The target is ribosome-binding factor A from Nitrospirota: MSFAVQEYKRTNRIGDQIKMEVADILTTKIRDPRIGFVTVTSVEVSDDLKHAKIFVTVQKDQDAKQAFMGLRKATGFVRAELSRRLQIRRVPEVAFLPDESTEKISHILDLLDRIEKEKR

The starting binder, a nanobody numbered sequentially along its chain, is: EVQLVESGGGLVQAGGSLRLSCAASGRTSGIGIMGWFRQAPGKERTFVARIMVSLGLTYYADSVKGRFTISRDNAKNTVYLQMNSLKPEDTAIYYCAALAYVSRGNYRIYWGQGTQVTVSS

Backbone model:
Amino acid sequence: MSFAVQEYKRTNRIGDQIKMEVADILTTKIRDPRIGFVTVTSVEVSDDLKHAKIFVTVQKDQDAKQAFMGLRKATGFVRAELSRRLQIRRVPEVAFLPDESTEKISHILDLLDRIEKEKR
Amino acid sequence: EVQLVESGGGLVQAGGSLRLSCAASGRTSGIGIMGWFRQAPGKERTFVARIMVSLGLTYYADSVKGRFTISRDNAKNTVYLQMNSLKPEDTAIYYCAALAYVSRGNYRIYWGQGTQVTVSS
């Protein structure tokens, strides 16, 4: 039990820490008005720690495209904030990616909404 | 847990005004963003306005800019939506939403039960 719990904690720590810090940065520090109701769902860090993929969901609304434009413009600011918060020698390059392929929002959202209504 | 309770909905004539309130209770210290969405009959829920709690920054959907104003009473954990120059197309259930910290990088969106706004011509 202790060994399995320790391995789980090690594999999650770097990604979990980045997730924690990015979620706070996006919610409390970002001044871009296009970024609003956005949640970080997961972070994937490359084995060499040079790249971090930050997966986000944008609350279903008419401004999802604007939210991702704002996120893309915010990558430099987010990386700078991570540099101040993390105690690692190399801060990864960050990229914001849609968790559920938001670029095809109407089609995918329609399918998910239909499935949700059928489950009810 | 965050609970949101909307109030102030009702029936109003076109051109009139209405002020919605949303009181937050529970673990309110972790709320970072509050806002309003609306859902007209047979339509998907859409964004209306939001305010960032710490910075006071506001953002509005294009359809309501200049007519609606979101504000916050810091002392009471309450946000308001002042709706002026109301139109029949503003008729909807208005939902309060809050984006709030839950744990270790997890933020969650909490929803109120909604309040009906009906604008008659």

All structures and binding effects described here are predicted by computation; none has been measured.

The first variant changes binder tyrosine 59 to isoleucine and arginine 104 to lysine, and it comes out behind the starting design in the prediction. Tyr59 in CDR2 rests against target Pro33, while Arg104 in CDR3 only grazes target Asp16 and Met20. The variant has no reliable bound model. Losing an aromatic ring against proline is a plausible cost, but the two mutations cannot be separated. The starting design remains the template, the best design so far, from which the next variant is made.

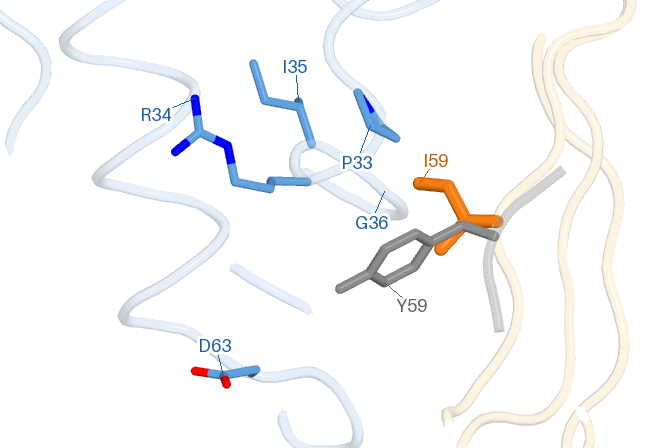
Tyrosine 59 to isoleucine, with the old side chain gray, the new one orange, and target residues including Pro33 and Arg34 blue. In every panel, a dashed line is a polar contact in that particular model; the text counts only contacts that most of the models share.

Mutating binder tyrosine 107 to valine is predicted to weaken binding greatly. This CDR3 tyrosine lies against Ala23, Asp24 and Thr27 on a target helix and hydrogen bonds to Asp24. The variant cannot be placed with confidence, but valine is probably too short to cover that surface, and its side chain cannot hydrogen bond.

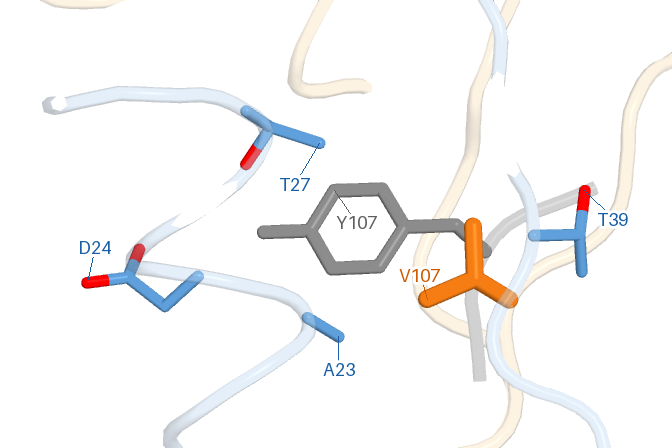
Tyrosine 107 to valine, beside target Ala23, Asp24, Thr27 and Thr39.

Changing binder methionine 52 to tyrosine is predicted to diminish binding. Met52 in CDR2 brushes target Thr27, Thr28 and Ile30, where the helix gives way to a loop. A rigid ring may fit this corner less easily than a flexible chain, though there is no dependable model of the variant to confirm it.

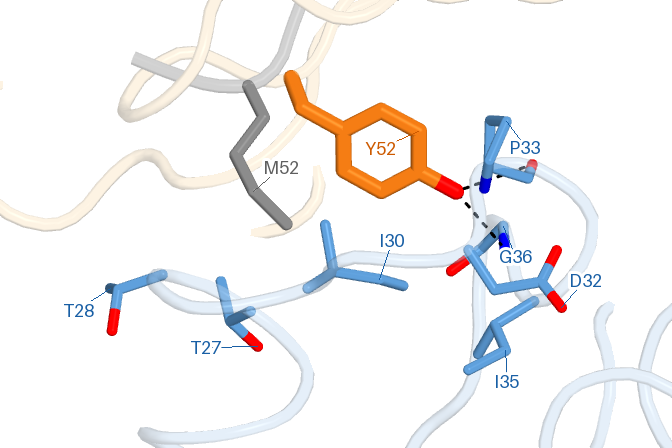
Methionine 52 to tyrosine, near target Thr27, Thr28, Ile30 and Ile35.

With binder glycine 32 mutated to aspartate, the design comes out far behind in the prediction. Gly32 in CDR1 makes only glancing contact with target Thr27, and the variant finds no convincing bound position. Glycine often sits where a side chain would not fit, so crowding or a poorly accommodated charge could be responsible.

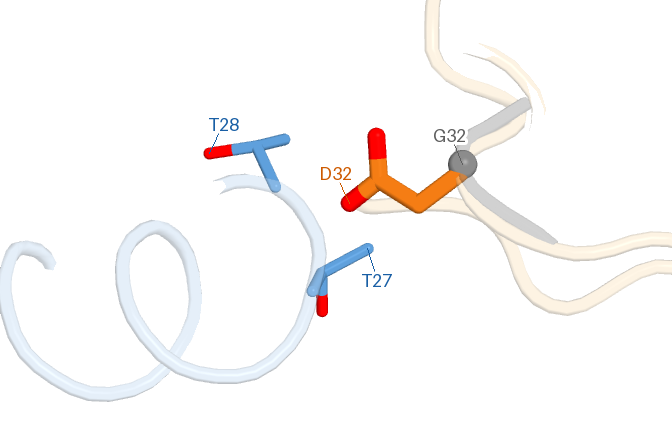
Glycine 32 to aspartate, superimposed on the template complex near target Thr27 and Thr28.

Pairing binder glycine 32 to serine with arginine 104 to isoleucine is predicted to weaken binding. The original residues lightly touch the target, Gly32 at Thr27 and Arg104 at Asp16 and Met20, and the new contacts are uncertain. The result fits a preference for glycine at position 32, but the isoleucine could also be the cause.

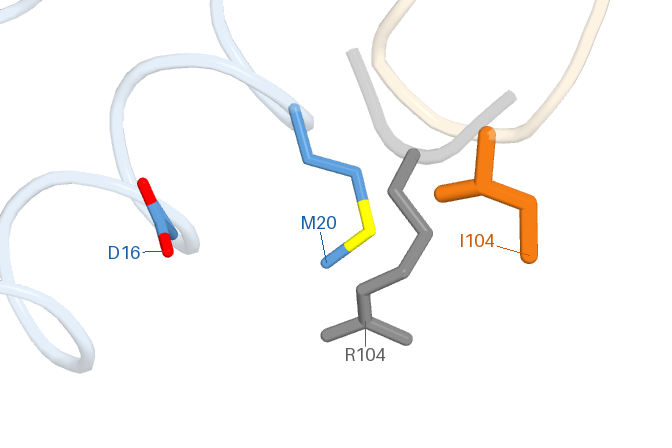
Arginine 104 to isoleucine, beside target Asp16 and Met20.

The next variant combines binder glycine 35 to glutamate with glycine 105 to arginine, and it is predicted to diminish binding sharply. Gly35 in CDR1 skims target Phe37, while Gly105 in CDR3 lies close to target Lys19, Met20, Ala23 and Val40. No trustworthy complex emerges. Either long, charged side chain might hold the surfaces apart where glycine lets them approach.

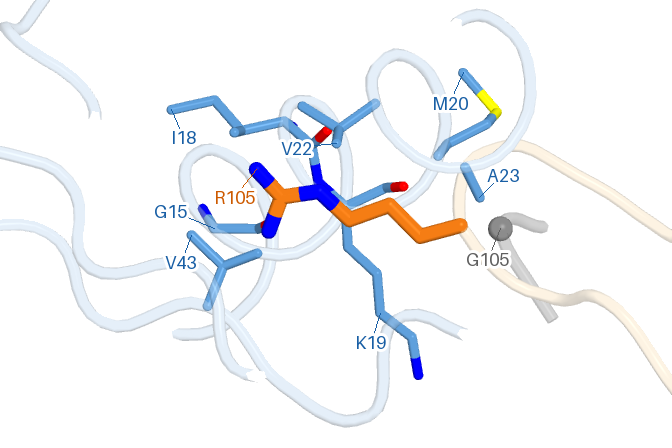
Glycine 105 to arginine, superimposed on the template complex near target Lys19, Met20 and Ala23.

Mutating binder arginine 104 to proline is predicted to strengthen binding. Where arginine hardly engages the helix, proline settles against target Met20. Elsewhere, binder framework residue Phe47 gains a backbone hydrogen bond to target Asp61 and contact with Asp63. Proline's compact, nonpolar ring suits methionine and may also steady CDR3 by restricting its backbone. This variant becomes the template.

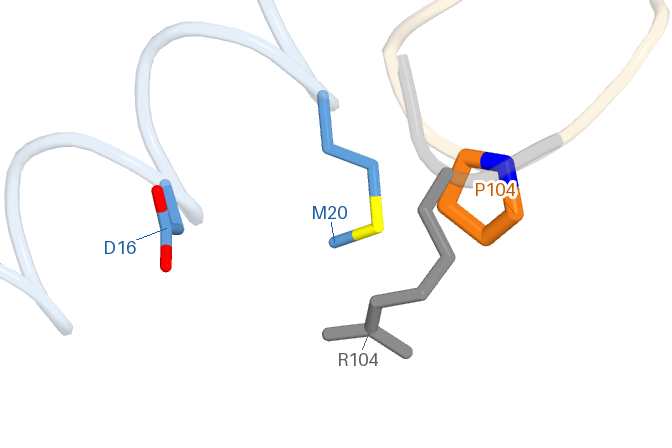
Arginine 104 to proline, beside target Asp16 and Met20.

Changing binder glycine 35 to leucine leaves the variant far behind the new template in the prediction. Gly35 just reaches target Phe37, and the leucine version cannot be positioned reliably. Both a charged and a nonpolar replacement have now appeared in poor variants, which suggests that the target's ring needs the space glycine leaves open.

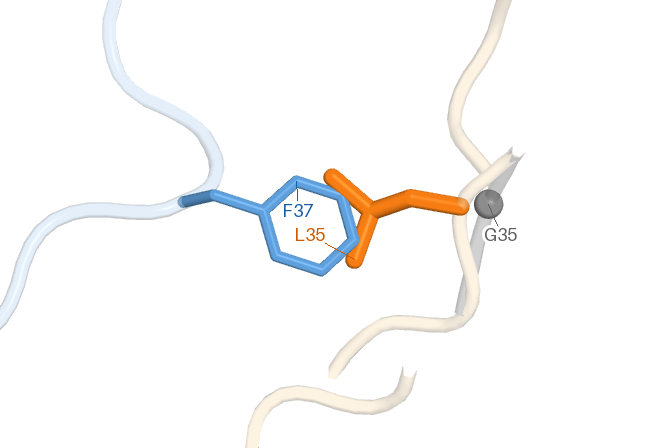
Glycine 35 to leucine, superimposed on the template complex beside target Phe37.

The mutation of binder tyrosine 107 to leucine is predicted to diminish binding. Leucine still meets target Ala23 and Thr27 and adds Thr39, but gives up both packing and hydrogen bonding with Asp24. Binder Pro104 also loses target Met20, binder Leu99 loses target Thr27, and binder Phe47 loses its bond to target Asp61. New contacts from binder Arg50 to target Gly36 and from binder Tyr101 to the target Asp24 backbone apparently do not compensate. Nonpolar packing alone seems insufficient at position 107.

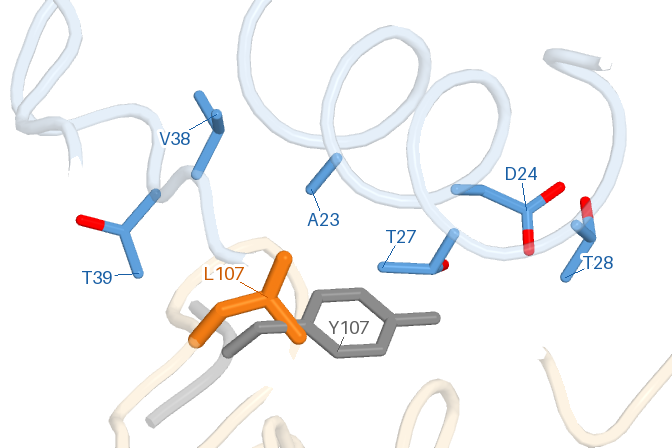
Tyrosine 107 to leucine, among target Ala23, Asp24, Thr27 and Thr39.

Mutating binder arginine 50 to aspartate is predicted to weaken binding severely. In the template, this CDR2 arginine lies against target Pro33 and Phe37 and hydrogen bonds to the Pro33 backbone. The variant yields no credible bound arrangement. Aspartate is much shorter and cannot donate a hydrogen bond to a backbone carbonyl, so it probably fills neither role.

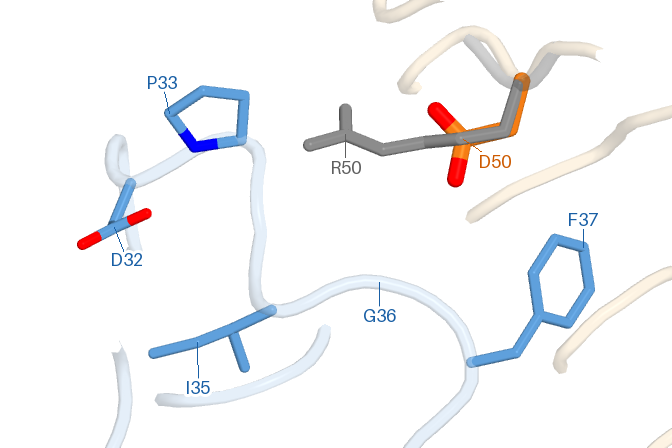
Arginine 50 to aspartate, superimposed on the template complex near target Pro33, Gly36 and Phe37.

With binder tyrosine 107 changed to glutamine, the variant comes out ahead in the prediction. Glutamine lets go of target Asp24 but sits against Ala23 and Thr39, and it hydrogen bonds to Thr27 and to the backbone of Val38 and Val40 in a target strand. Its amide can both donate and accept hydrogen bonds, which may explain why it helps where valine and leucine do not.

Elsewhere, binder framework residues Phe37 and Arg45 gain contact with target Asp61, the arginine forming a salt bridge. Binder Phe47 loses its earlier interactions with target Asp61 and Asp63, and binder Met52 loses target Thr28. Gln107 joins Pro104 in the template.

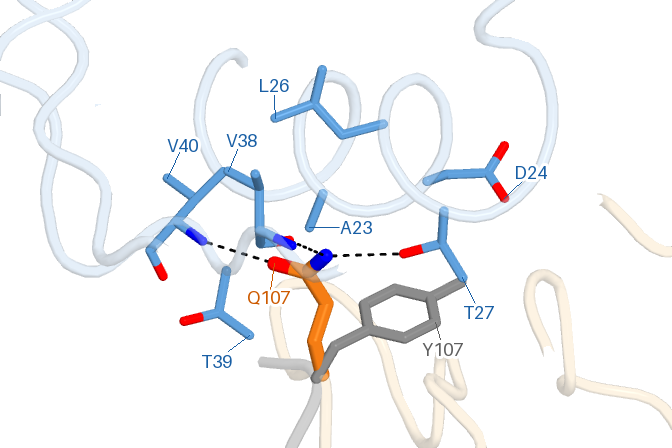
Tyrosine 107 to glutamine, among target Ala23, Thr27, Val38, Thr39 and Val40.

Together, binder isoleucine 33 to valine and tyrosine 101 to phenylalanine are predicted to weaken binding. Valine preserves the CDR1 contacts with target Gly36 and Phe37. In CDR3, phenylalanine keeps target Ala23 and Thr27 but loses Asp24 and the hydrogen bond to the Met20 backbone. Binder Asn106 gains a hydrogen bond to target Lys19, while a backbone-to-backbone bond between binder Phe47 and target Asp61 disappears. The missing tyrosine hydroxyl is a likely cost, although the smaller valine may contribute.

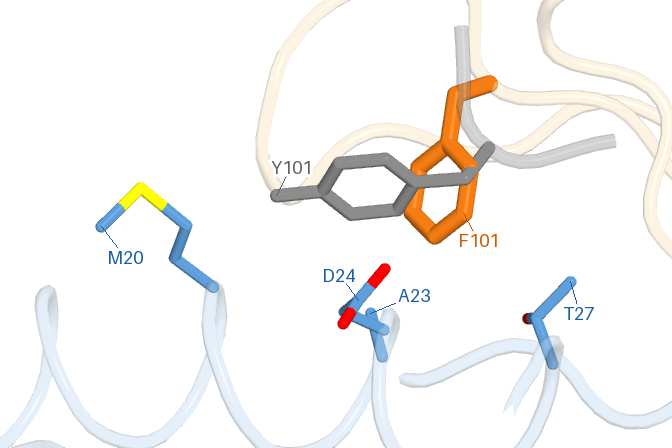
Tyrosine 101 to phenylalanine, beside target Met20, Ala23, Asp24 and Thr27.

A variant carrying binder serine 29 to aspartate and methionine 34 to valine comes out far behind in the prediction. Both positions lie in CDR1. Before and after, position 29 has no consistent contact with the target and position 34 only grazes target Phe37, so the contacts do not explain the result. An effect on the nanobody's own structure is possible.

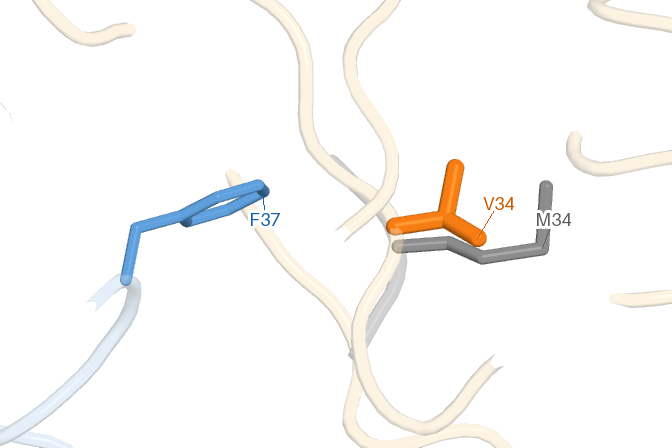
Methionine 34 to valine, near target Phe37.

Changing binder glycine 30 to glutamate and tyrosine 101 to serine is predicted to diminish binding greatly. Position 30 in CDR1 loses its faint contact with target Thr27. Serine 101 merely brushes that threonine, abandoning tyrosine's packing along target Ala23, Asp24 and Thr27 and its bond to the Met20 backbone. Uncovering this stretch of helix could account for the loss, but the glutamate's share is unknown.

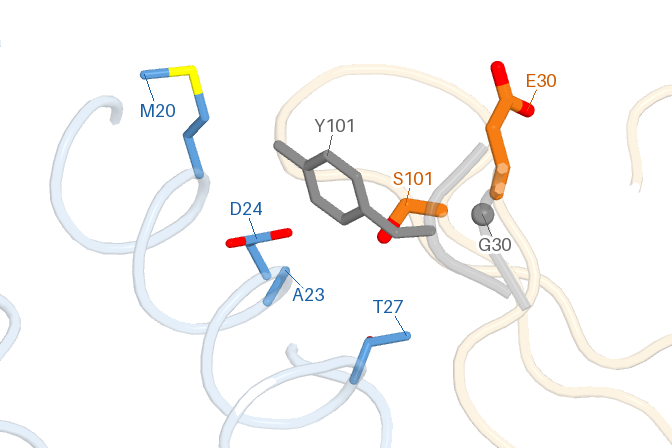
Tyrosine 101 to serine and glycine 30 to glutamate, with target Met20, Ala23, Asp24 and Thr27.

Mutating binder leucine 57 to tyrosine puts the design far behind the template in the prediction. Either side chain at this CDR2 position rests on target Arg31 and Pro33, so the contacts offer no explanation. The larger ring may fit less comfortably while touching the same partners.

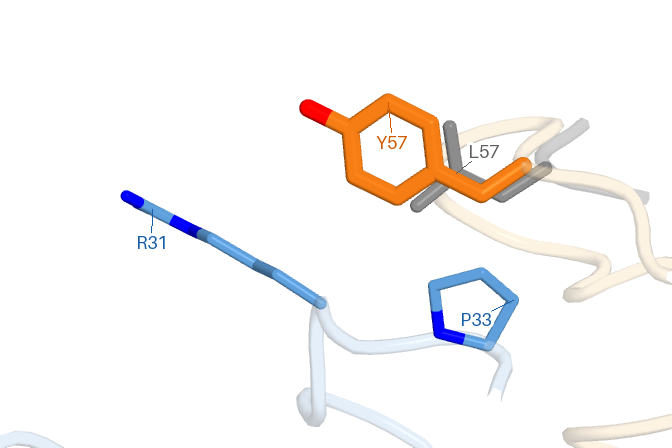
Leucine 57 to tyrosine, beside target Arg31 and Pro33.

Combining binder methionine 52 to arginine with leucine 57 to isoleucine is predicted to boost binding. Arginine retains methionine's contact with target Ile30 and adds hydrogen bonds to the backbone of target Leu26, Thr27, Ile30 and Ile35. Isoleucine keeps leucine's partners, target Arg31 and Pro33, while binder Arg45 loses its packing against target Asp61. Carbonyl oxygens exposed at the end of a helix suit arginine's long reach and positively charged hydrogen bond donors, a combination tyrosine lacks. Arg52 is therefore the likelier source of the gain, though neither mutation is tested alone. Both are kept.

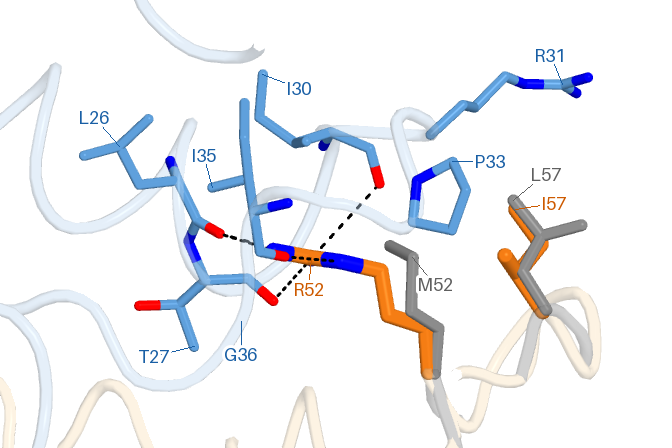
Methionine 52 to arginine and leucine 57 to isoleucine, with the binders superimposed near target Leu26, Thr27, Ile30, Arg31, Pro33 and Ile35.

The best design overall carries Arg52, Ile57, Pro104 and Gln107. It comes out far ahead of the start in the prediction, with a confidently modelled interface.

Its sequence is: EVQLVESGGGLVQAGGSLRLSCAASGRTSGIGIMGWFRQAPGKERTFVARIRVSLGITYYADSVKGRFTISRDNAKNTVYLQMNSLKPEDTAIYYCAALAYVSPGNQRIYWGQGTQVTVSS

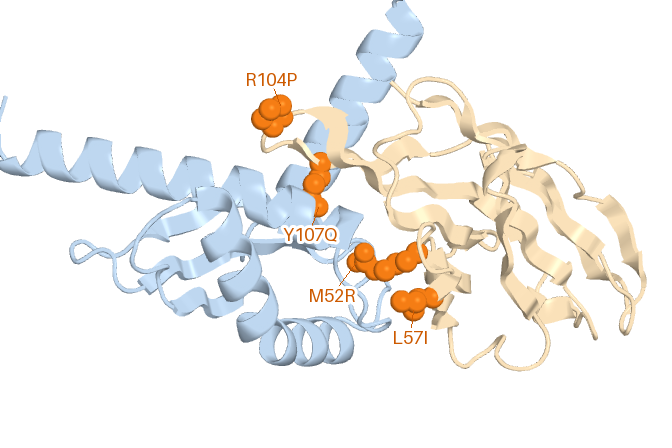
The whole final complex, with the target pale blue, the binder pale orange, and side chains that differ from the start as orange spheres.

Against this target, the predictions favor side chains that hydrogen bond to exposed backbone. Binder Arg50 and Arg52 do this at the helix end and the following loop, while Gln107 bridges the helix and the Val38 to Val40 strand. Along the target helix, the favored binder residues are a hydroxyl-bearing ring at 101 and a proline at 104, both reaching target Met20.

Nonpolar contacts complete the modelled interface. Target Phe37 is surrounded by binder Ile33, Phe37, Ala97, Leu99 and Ile109. Binder Leu55, Ile57 and Tyr59 cover the target loop around Arg31 and Pro33, with an aliphatic side chain preferred to tyrosine at 57. Binder framework residues Phe47 and Trp111 add contacts with target Gln62 and Gln59, respectively.

The predictions argue against replacing binder glycines 32 and 35, placing aspartate at 50 or tyrosine at 52, or making 107 purely nonpolar. They also favor keeping Gly105, Tyr101 and the rest of CDR1, although that evidence comes only from paired mutations.